A phenylalanine stands out on this face of CpdR, a response regulator receiver protein from Brucella abortus, where it shares the site with an acidic cluster and a hydrophobic patch.

Target sequence: MKRILLAEDDNDMRRFLVKALEKAGYHVTHFDNGASAYERLQEEPFSLLLTDIVMPEMDGIELARRATEIDPDLKIMFITGFAAVALNPDSDAPRDAKVLSKPFHLRDLVNEIEKMLIAA

Starting minibinder, 70 residues: SAKEDEQLFLYLLIRKELKALARVPDSRVVERVMEMMNRILDEFVEDDPSSAEFAERFFRMVERFRRARQ

Structure prediction before any mutation:
Amino acid sequence: MKRILLAEDDNDMRRFLVKALEKAGYHVTHFDNGASAYERLQEEPFSLLLTDIVMPEMDGIELARRATEIDPDLKIMFITGFAAVALNPDSDAPRDAKVLSKPFHLRDLVNEIEKMLIAA
Amino acid sequence: SAKEDEQLFLYLLIRKELKALARVPDSRVVERVMEMMNRILDEFVEDDPSSAEFAERFFRMVERFRRARQ
Repeated sequence: MKRILLAEDDNDMRRFLVKALEKAGYHVTHFDNGASAYERLQEEPFSLLLTDIVMPEMDGIELARRATEIDPDLKIMFITGFAAVALNPDSDAPRDAKVLSKPFHLRDLVNEIEKMLIAA
Repeated sequence: SAKEDEQLFLYLLIRKELKALARVPDSRVVERVMEMMNRILDEFVEDDPSSAEFAERFFRMVERFRRARQ
């Protein structure tokens, strides 16, 4: 069973995503901030980091950059809104990170995750 | 309840987006993002016309946000 690390500061979105991903057959370890997620990455491996970009203190770009340093094989997916893209037009996510740059159906999110993890 | 999950996901995305937009100072950026959100809502209704009443609530939420920024 693939293990997902989720970093999402919105409580309702985080709880929703945990349930949806568990229903899809994943183990989900979740945090409401990037620093705690980064600390957990140092303790155990994951197949996917799923993170929002806009978060207080350690944003998702910084989290992904640090995560890649710990585990270059870790798959990274951003769940980002249009505002984050508009605020960071020149930001460079890690080269292999997947960005959902607009709202998708939940099934599209789940399908993209499956595609990333099967290819690994 | 797969339809309910899709609707809740959309609601949470839009709500989160509006919270982020409140922090954006450039009104041109805000208007562009709001146009994108309205386009996504239109596509959602096109994909499932039975969701039109549900989507109407979010069109109104986006419009209230626009008015509040002026």

That phenylalanine, target F82, met the binder's first two helices. Helix 1 also covered target M13, F16 and L106, and pointed basic side chains at target E8, D10, D12 and D52. Every structure here, like every gain, loss or tie, was computed rather than measured. Each step was compared with the parent, the best design so far, and its mutations were kept only if it ranked better.

Step 1, M36I, ranked level with the parent. Either side chain rested against target F82 from helix 2, so a branched hydrophobic residue apparently served as well as a flexible one.

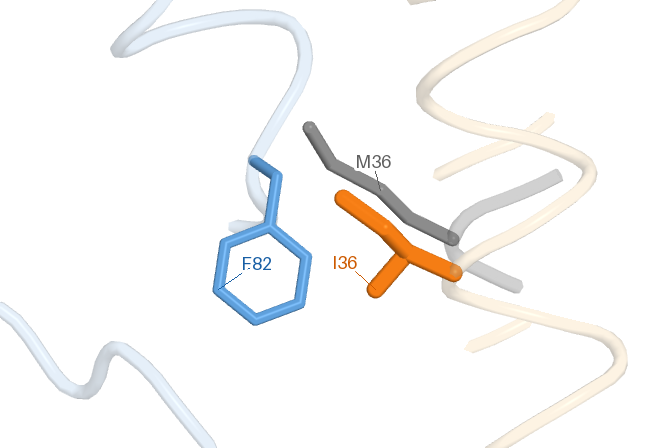
M36I beside target F82, with the old side chain gray, the new one orange and the target's residues blue. Throughout, dashed lines are the polar contacts of just the one model drawn; the discussion ignores those that don't recur across predictions.

Step 2, L12M+R23Y+M37W, underperformed in silico. Binder M12 kept leucine's contacts with target D12, M13 and F16, while Y23 gave up a marginal touch on target V54. W37 pressed against target F82 and F104, where methionine had only grazed F82. The added contact did not explain the drop, and no single mutation could be blamed.

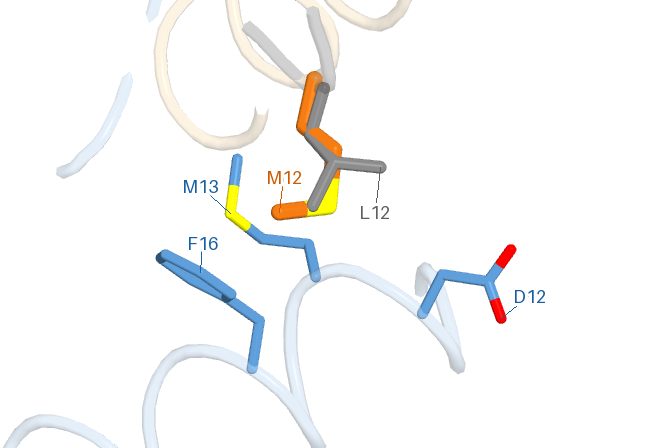
L12M with target D12, M13 and F16.

Step 3, E17A+A20R+I40V, was predicted to stabilize the complex and became the parent. Binder A17 lost glutamate's hydrogen bonds to the backbone of target F82 and A83, but binder L10, L13 and I14 now closed onto F82. Unlike the small alanine, R20 reached target D9 and D52 with salt bridges and hydrogen-bonded to the V54 backbone. V40 added target F104 to its F82 contact. Closer packing or better charge pairing could have helped, though neither was isolated.

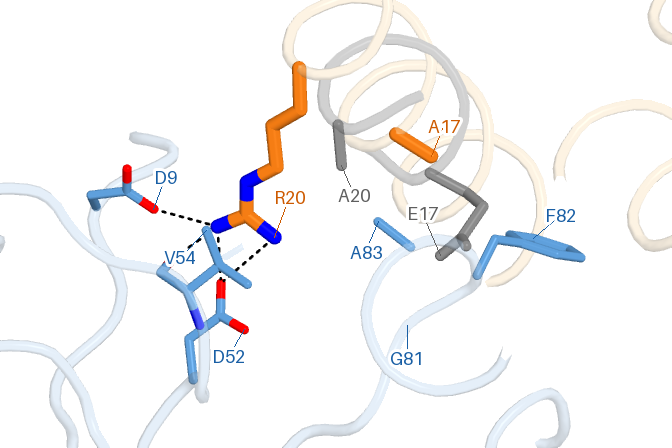
E17A and A20R with target D9, D52, V54, G81, F82 and A83.

Step 4, D5W+V40Y, ranked worse. W5 traded a salt bridge with target K23 for broad contact around target F16, K23 and L106. Y40 hydrogen-bonded to the backbone of target F104 and H105, but binder L10 and L13 left target F82, and binder F9 left F104. The larger rings may have disturbed their neighbours' fit.

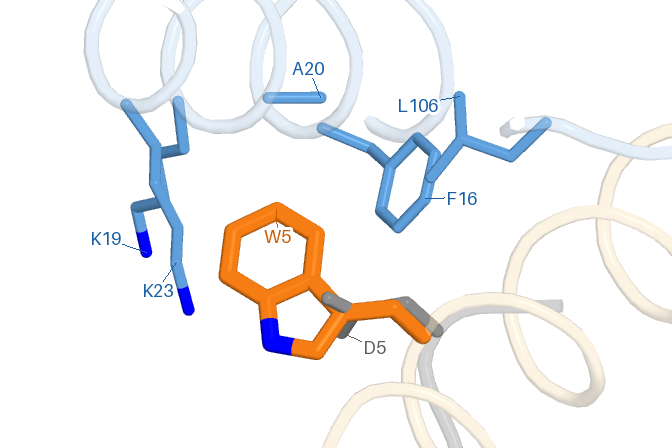
D5W with target F16, K19, A20, K23 and L106.

Step 5, D47E+F59K, outperformed the parent in silico, and both mutations were kept. Binder D47 had only brushed target H105, whereas the longer glutamate formed a salt bridge with target R107. Position 59, on helix 3, made no lasting target contact either way. The new charge pair was the likelier cause, although the mutations were not tested apart.

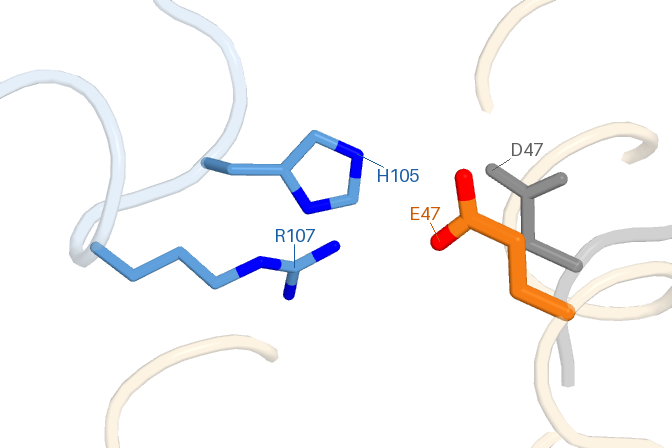
D47E with target H105 and R107.

Step 6, S51N+E56A, left the ranking essentially unchanged. Neither loop position 51 nor helix 3 position 56 engaged the target before or after. Binder R20 lost its bridge to target D9 at no evident cost.

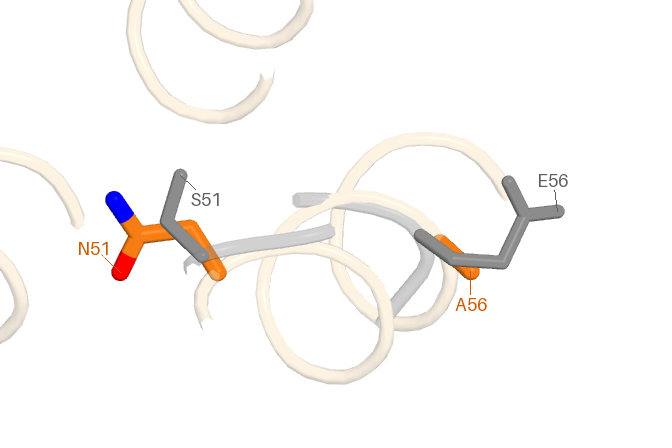
S51N and E56A, with no target residue close enough to draw.

Step 7, I14W, was predicted to destabilize the complex. From helix 1, tryptophan reached target F104 as well as F82, but binder L10 and A17 lost contact with F82. The indole probably crowded a spot where isoleucine left room for its neighbours.

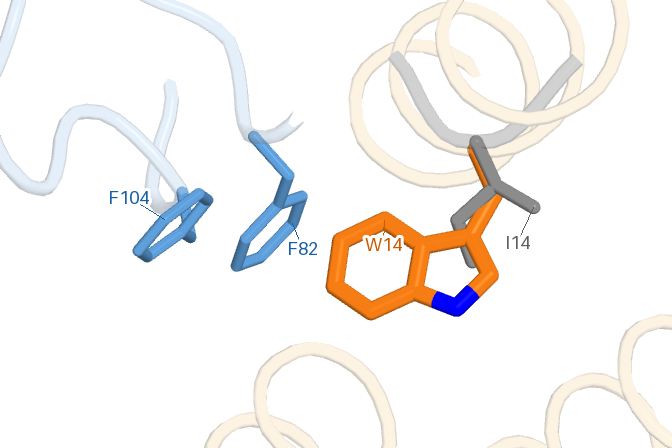
I14W with target F82 and F104.

Step 8, E6I+L12F+V40Y, ranked far worse. Binder E6 had hydrogen-bonded to the backbone of target L106 and R107 and paired with the R107 side chain, whereas I6 merely touched target H105. F12 kept leucine's partners, and Y40 shifted from target F104 toward K102 and P103 while staying on F82. A carboxylate suits the exposed amides at the start of a helix, so its loss was a plausible cause, though Y40 had also featured in an earlier decline.

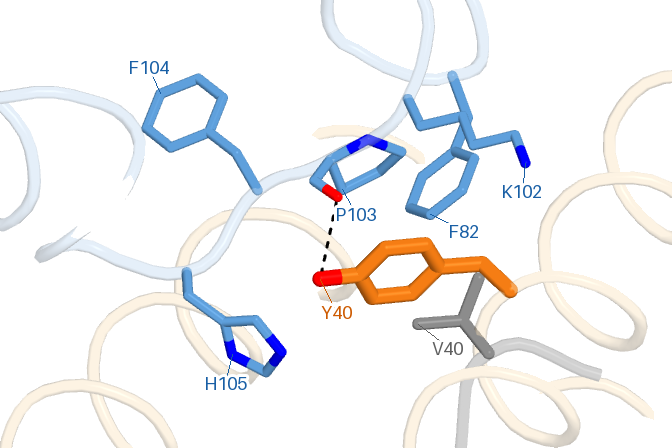
V40Y with target F82, K102, P103, F104 and H105.

Step 9, L8M, was neutral in silico. Methionine lay against target F16 just as leucine had, suggesting that either medium-sized hydrophobic side chain sufficed at this helix 1 position.

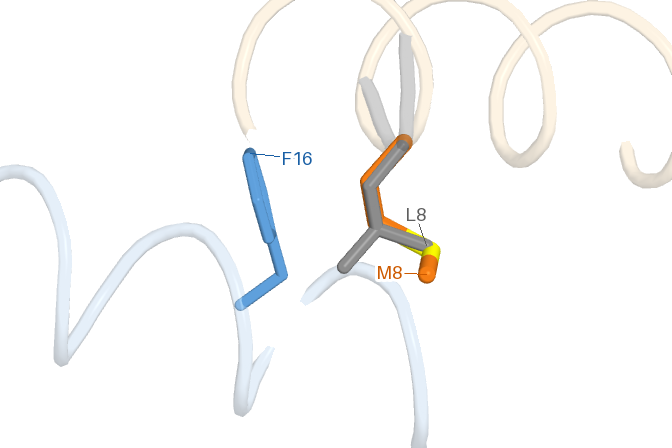
L8M with target F16.

Step 10, L8M+R20H+V29F, roughly tied with the parent. Binder M8 stayed on target F16. H20 still touched target V54 but lost arginine's backbone hydrogen bond and its bridges to target D9 and D52. F29 spread over target V85, A86 and P89, where valine had skimmed L87. Either those bridges mattered less than their appearance suggested, or the new packing offset their loss.

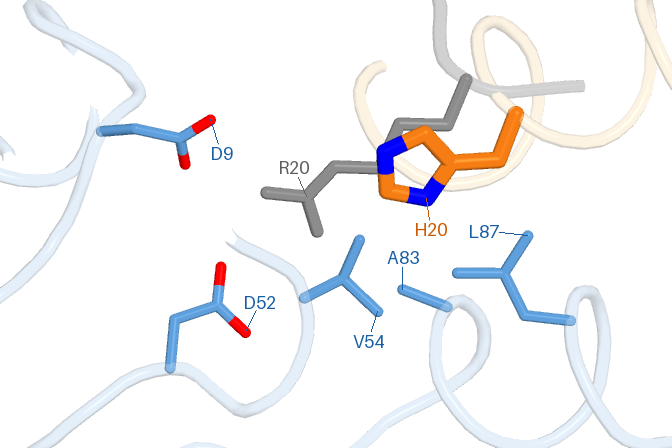
R20H with target D9, D52, V54, A83 and L87.

Step 11, F58V, ranked better and was carried forward. Neither residue at this helix 3 position held any contact with the target, so the interface offered no explanation. An effect on the binder's own packing was possible.

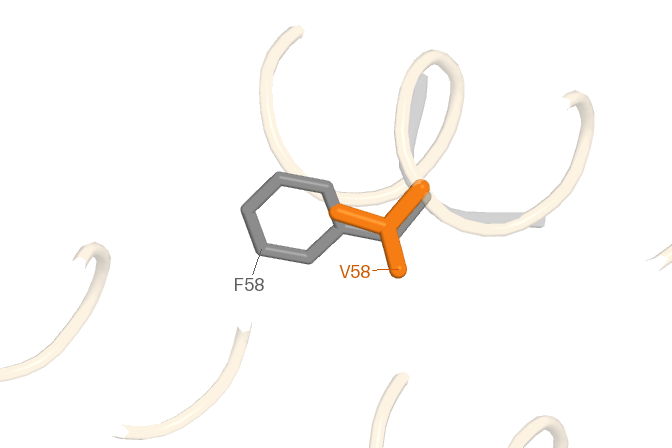
F58V, with no target residue near enough to show.

Step 12, F9L, underperformed the new parent in silico. Binder F9 had nestled among target M13, F16, F104, H105, L106 and L109, and leucine no longer reached H105 or L109. Since this mutation came alone, it suggested that hydrophobicity was not enough and the pocket needed the ring's size and shape.

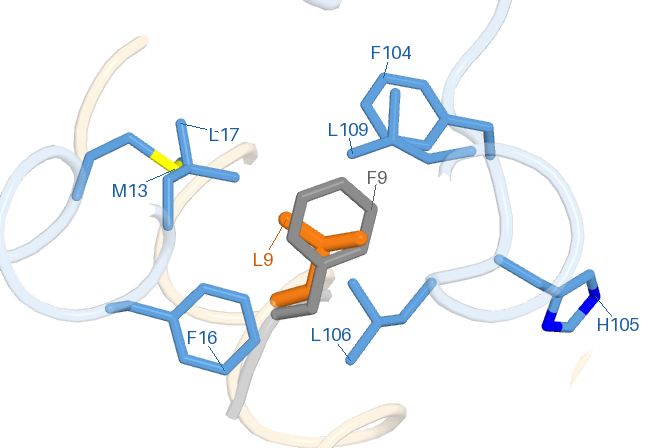
F9L with target M13, F16, L17, F104, H105, L106 and L109.

Step 13, F9V+M37K+E47T, was predicted to destabilize the complex severely. V9 retained only target F16 and F104. K37 stayed on target F82 but brought a charge beside that ring, and T47 lost glutamate's links to target H105 and R107. An underfilled pocket fitted the previous result, although all three mutations could have contributed.

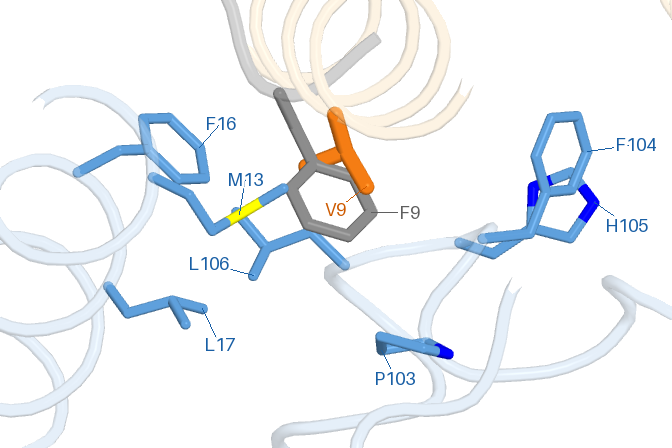
F9V amid target M13, F16, F104, H105 and L106.

Step 14, A17E+V29Y, made no appreciable difference to the ranking. The restored glutamate lay against target F82 without regaining its original backbone hydrogen bonds, and binder position 29 moved from target L87 to A86. This weakened the case that alanine at 17 had driven the gain in step 3.

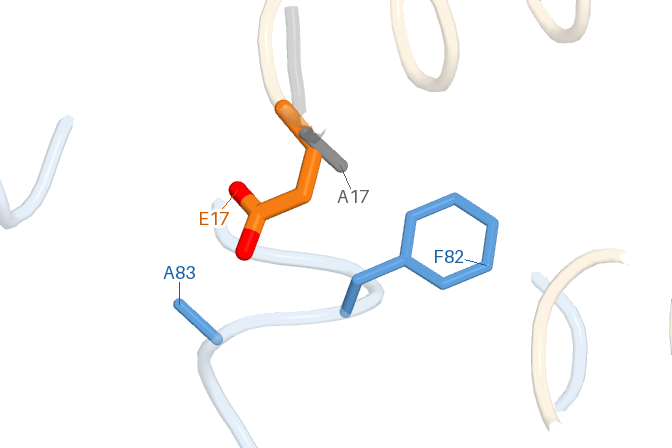
A17E with target F82 and A83.

Step 15, S27D+V29F+V33T, performed about like the parent in silico. Binder position 27 remained off the interface, F29 added target A86 to valine's L87 contact, and the more polar T33 loosened from target F82 and A86. This end of helix 2 seemed tolerant, unless gains and losses cancelled.

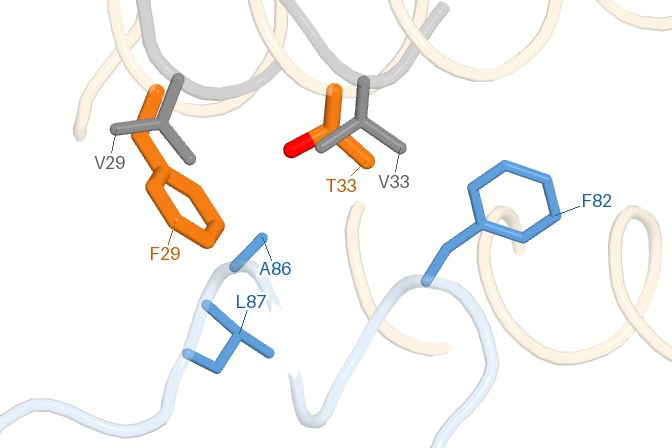
V29F and V33T with target F82, A86 and L87.

Step 16, E6F+K16R+E47V, underperformed by a wide margin in silico. F6 lay across target P103, F104, L106 and R107 without glutamate's polar bonds, and V47 hardly reached R107. Binder R16 preserved lysine's bridges to target E8 and D52 and added a hydrogen bond to the I79 backbone. Suspicion therefore fell mainly on removing both acidic partners of target R107.

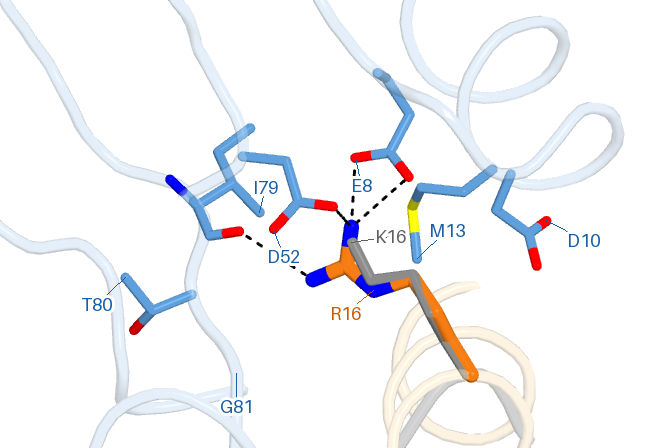
K16R with target E8, D10, M13, D52 and I79.

Step 17, D5V+E6D+M37L, ranked far below the parent. V5 exchanged the bridge to target K23 for contact with L106, while L37 stayed on target F82. D6 hydrogen-bonded to target H105 and the L106 backbone but lost R107 entirely. Aspartate is one methylene shorter than glutamate, so reach may have mattered along with charge, though the accompanying mutations left this uncertain.

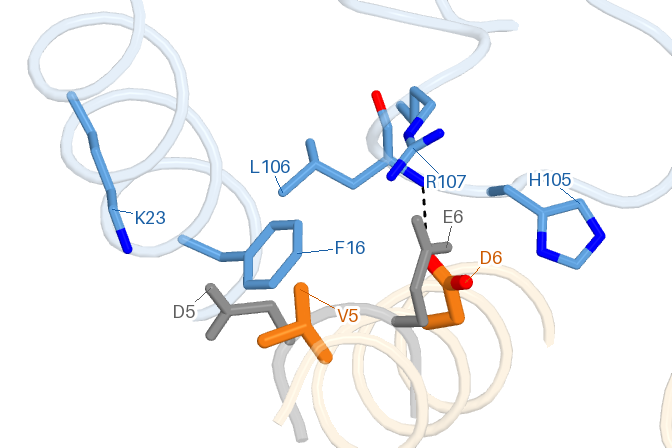
E6D and D5V with target F16, K23, H105, L106 and R107.

Step 18, L8M, now on the parent carrying V58, again ranked about the same. The contact with target F16 persisted, and a new bridge from binder K16 to target D9 brought no clear benefit.

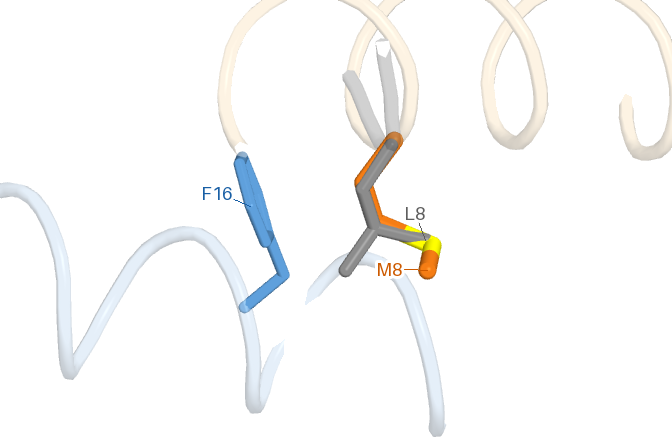
L8M beside target F16.

Step 19, E6T+F9Y+K16Y, was predicted to destabilize the complex strongly. T6 kept only a contact with target H105, whereas Y9 retained all of phenylalanine's partners. Y16 replaced lysine's bridges to target E8 and D52 with hydrogen bonds to target D9, D52 and the V54 backbone. The lost charges at binder positions 6 and 16 seemed the likeliest causes, and tyrosine at 9 could not be judged separately.

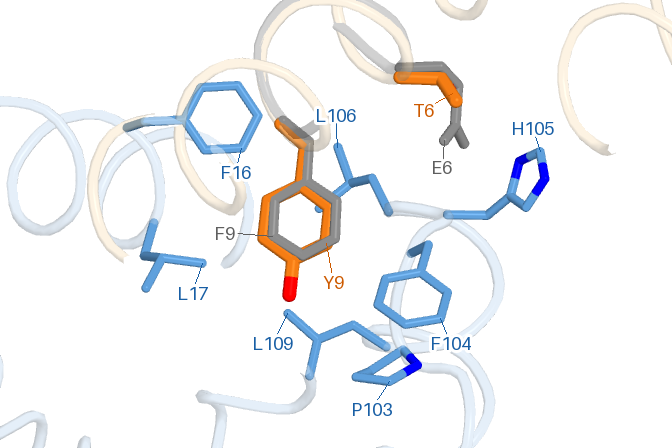
F9Y and E6T with target F16, F104, H105, L106 and L109.

The best design overall came from step 11. It carried E17A+A20R+I40V+D47E+F58V+F59K, ranked far better than the start and had a confidently predicted interface.

Final sequence: SAKEDEQLFLYLLIRKALKRLARVPDSRVVERVMEMMNRVLDEFVEEDPSSAEFAERVKRMVERFRRARQ

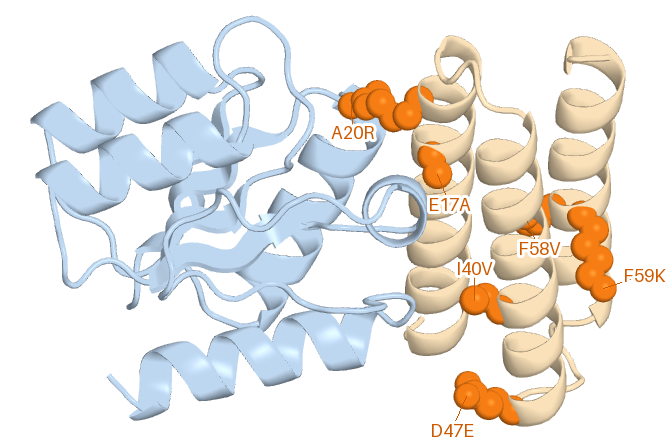
The whole final complex, with the target pale blue, the binder pale orange and the side chains that differ from the start as orange spheres.

Against this target, the predictions favored phenylalanine at binder position 9, filling the pocket between target F16, F104 and L109. They also favored glutamates at binder positions 6 and 47, long enough to reach target R107, although that evidence came from combined mutations. Basic residues at binder positions 15, 16, 19 and 20 matched the target's acidic cluster, with R20 apparently replaceable. Modest hydrophobic side chains at binder positions 10, 13, 14 and 40 enclosed target F82, while positions 8, 29 and 36 allowed some variety. The predictions argued against shrinking binder F9, shortening or removing its E6 carboxylate arm, and crowding target F82 with large aromatics, even when those added contacts.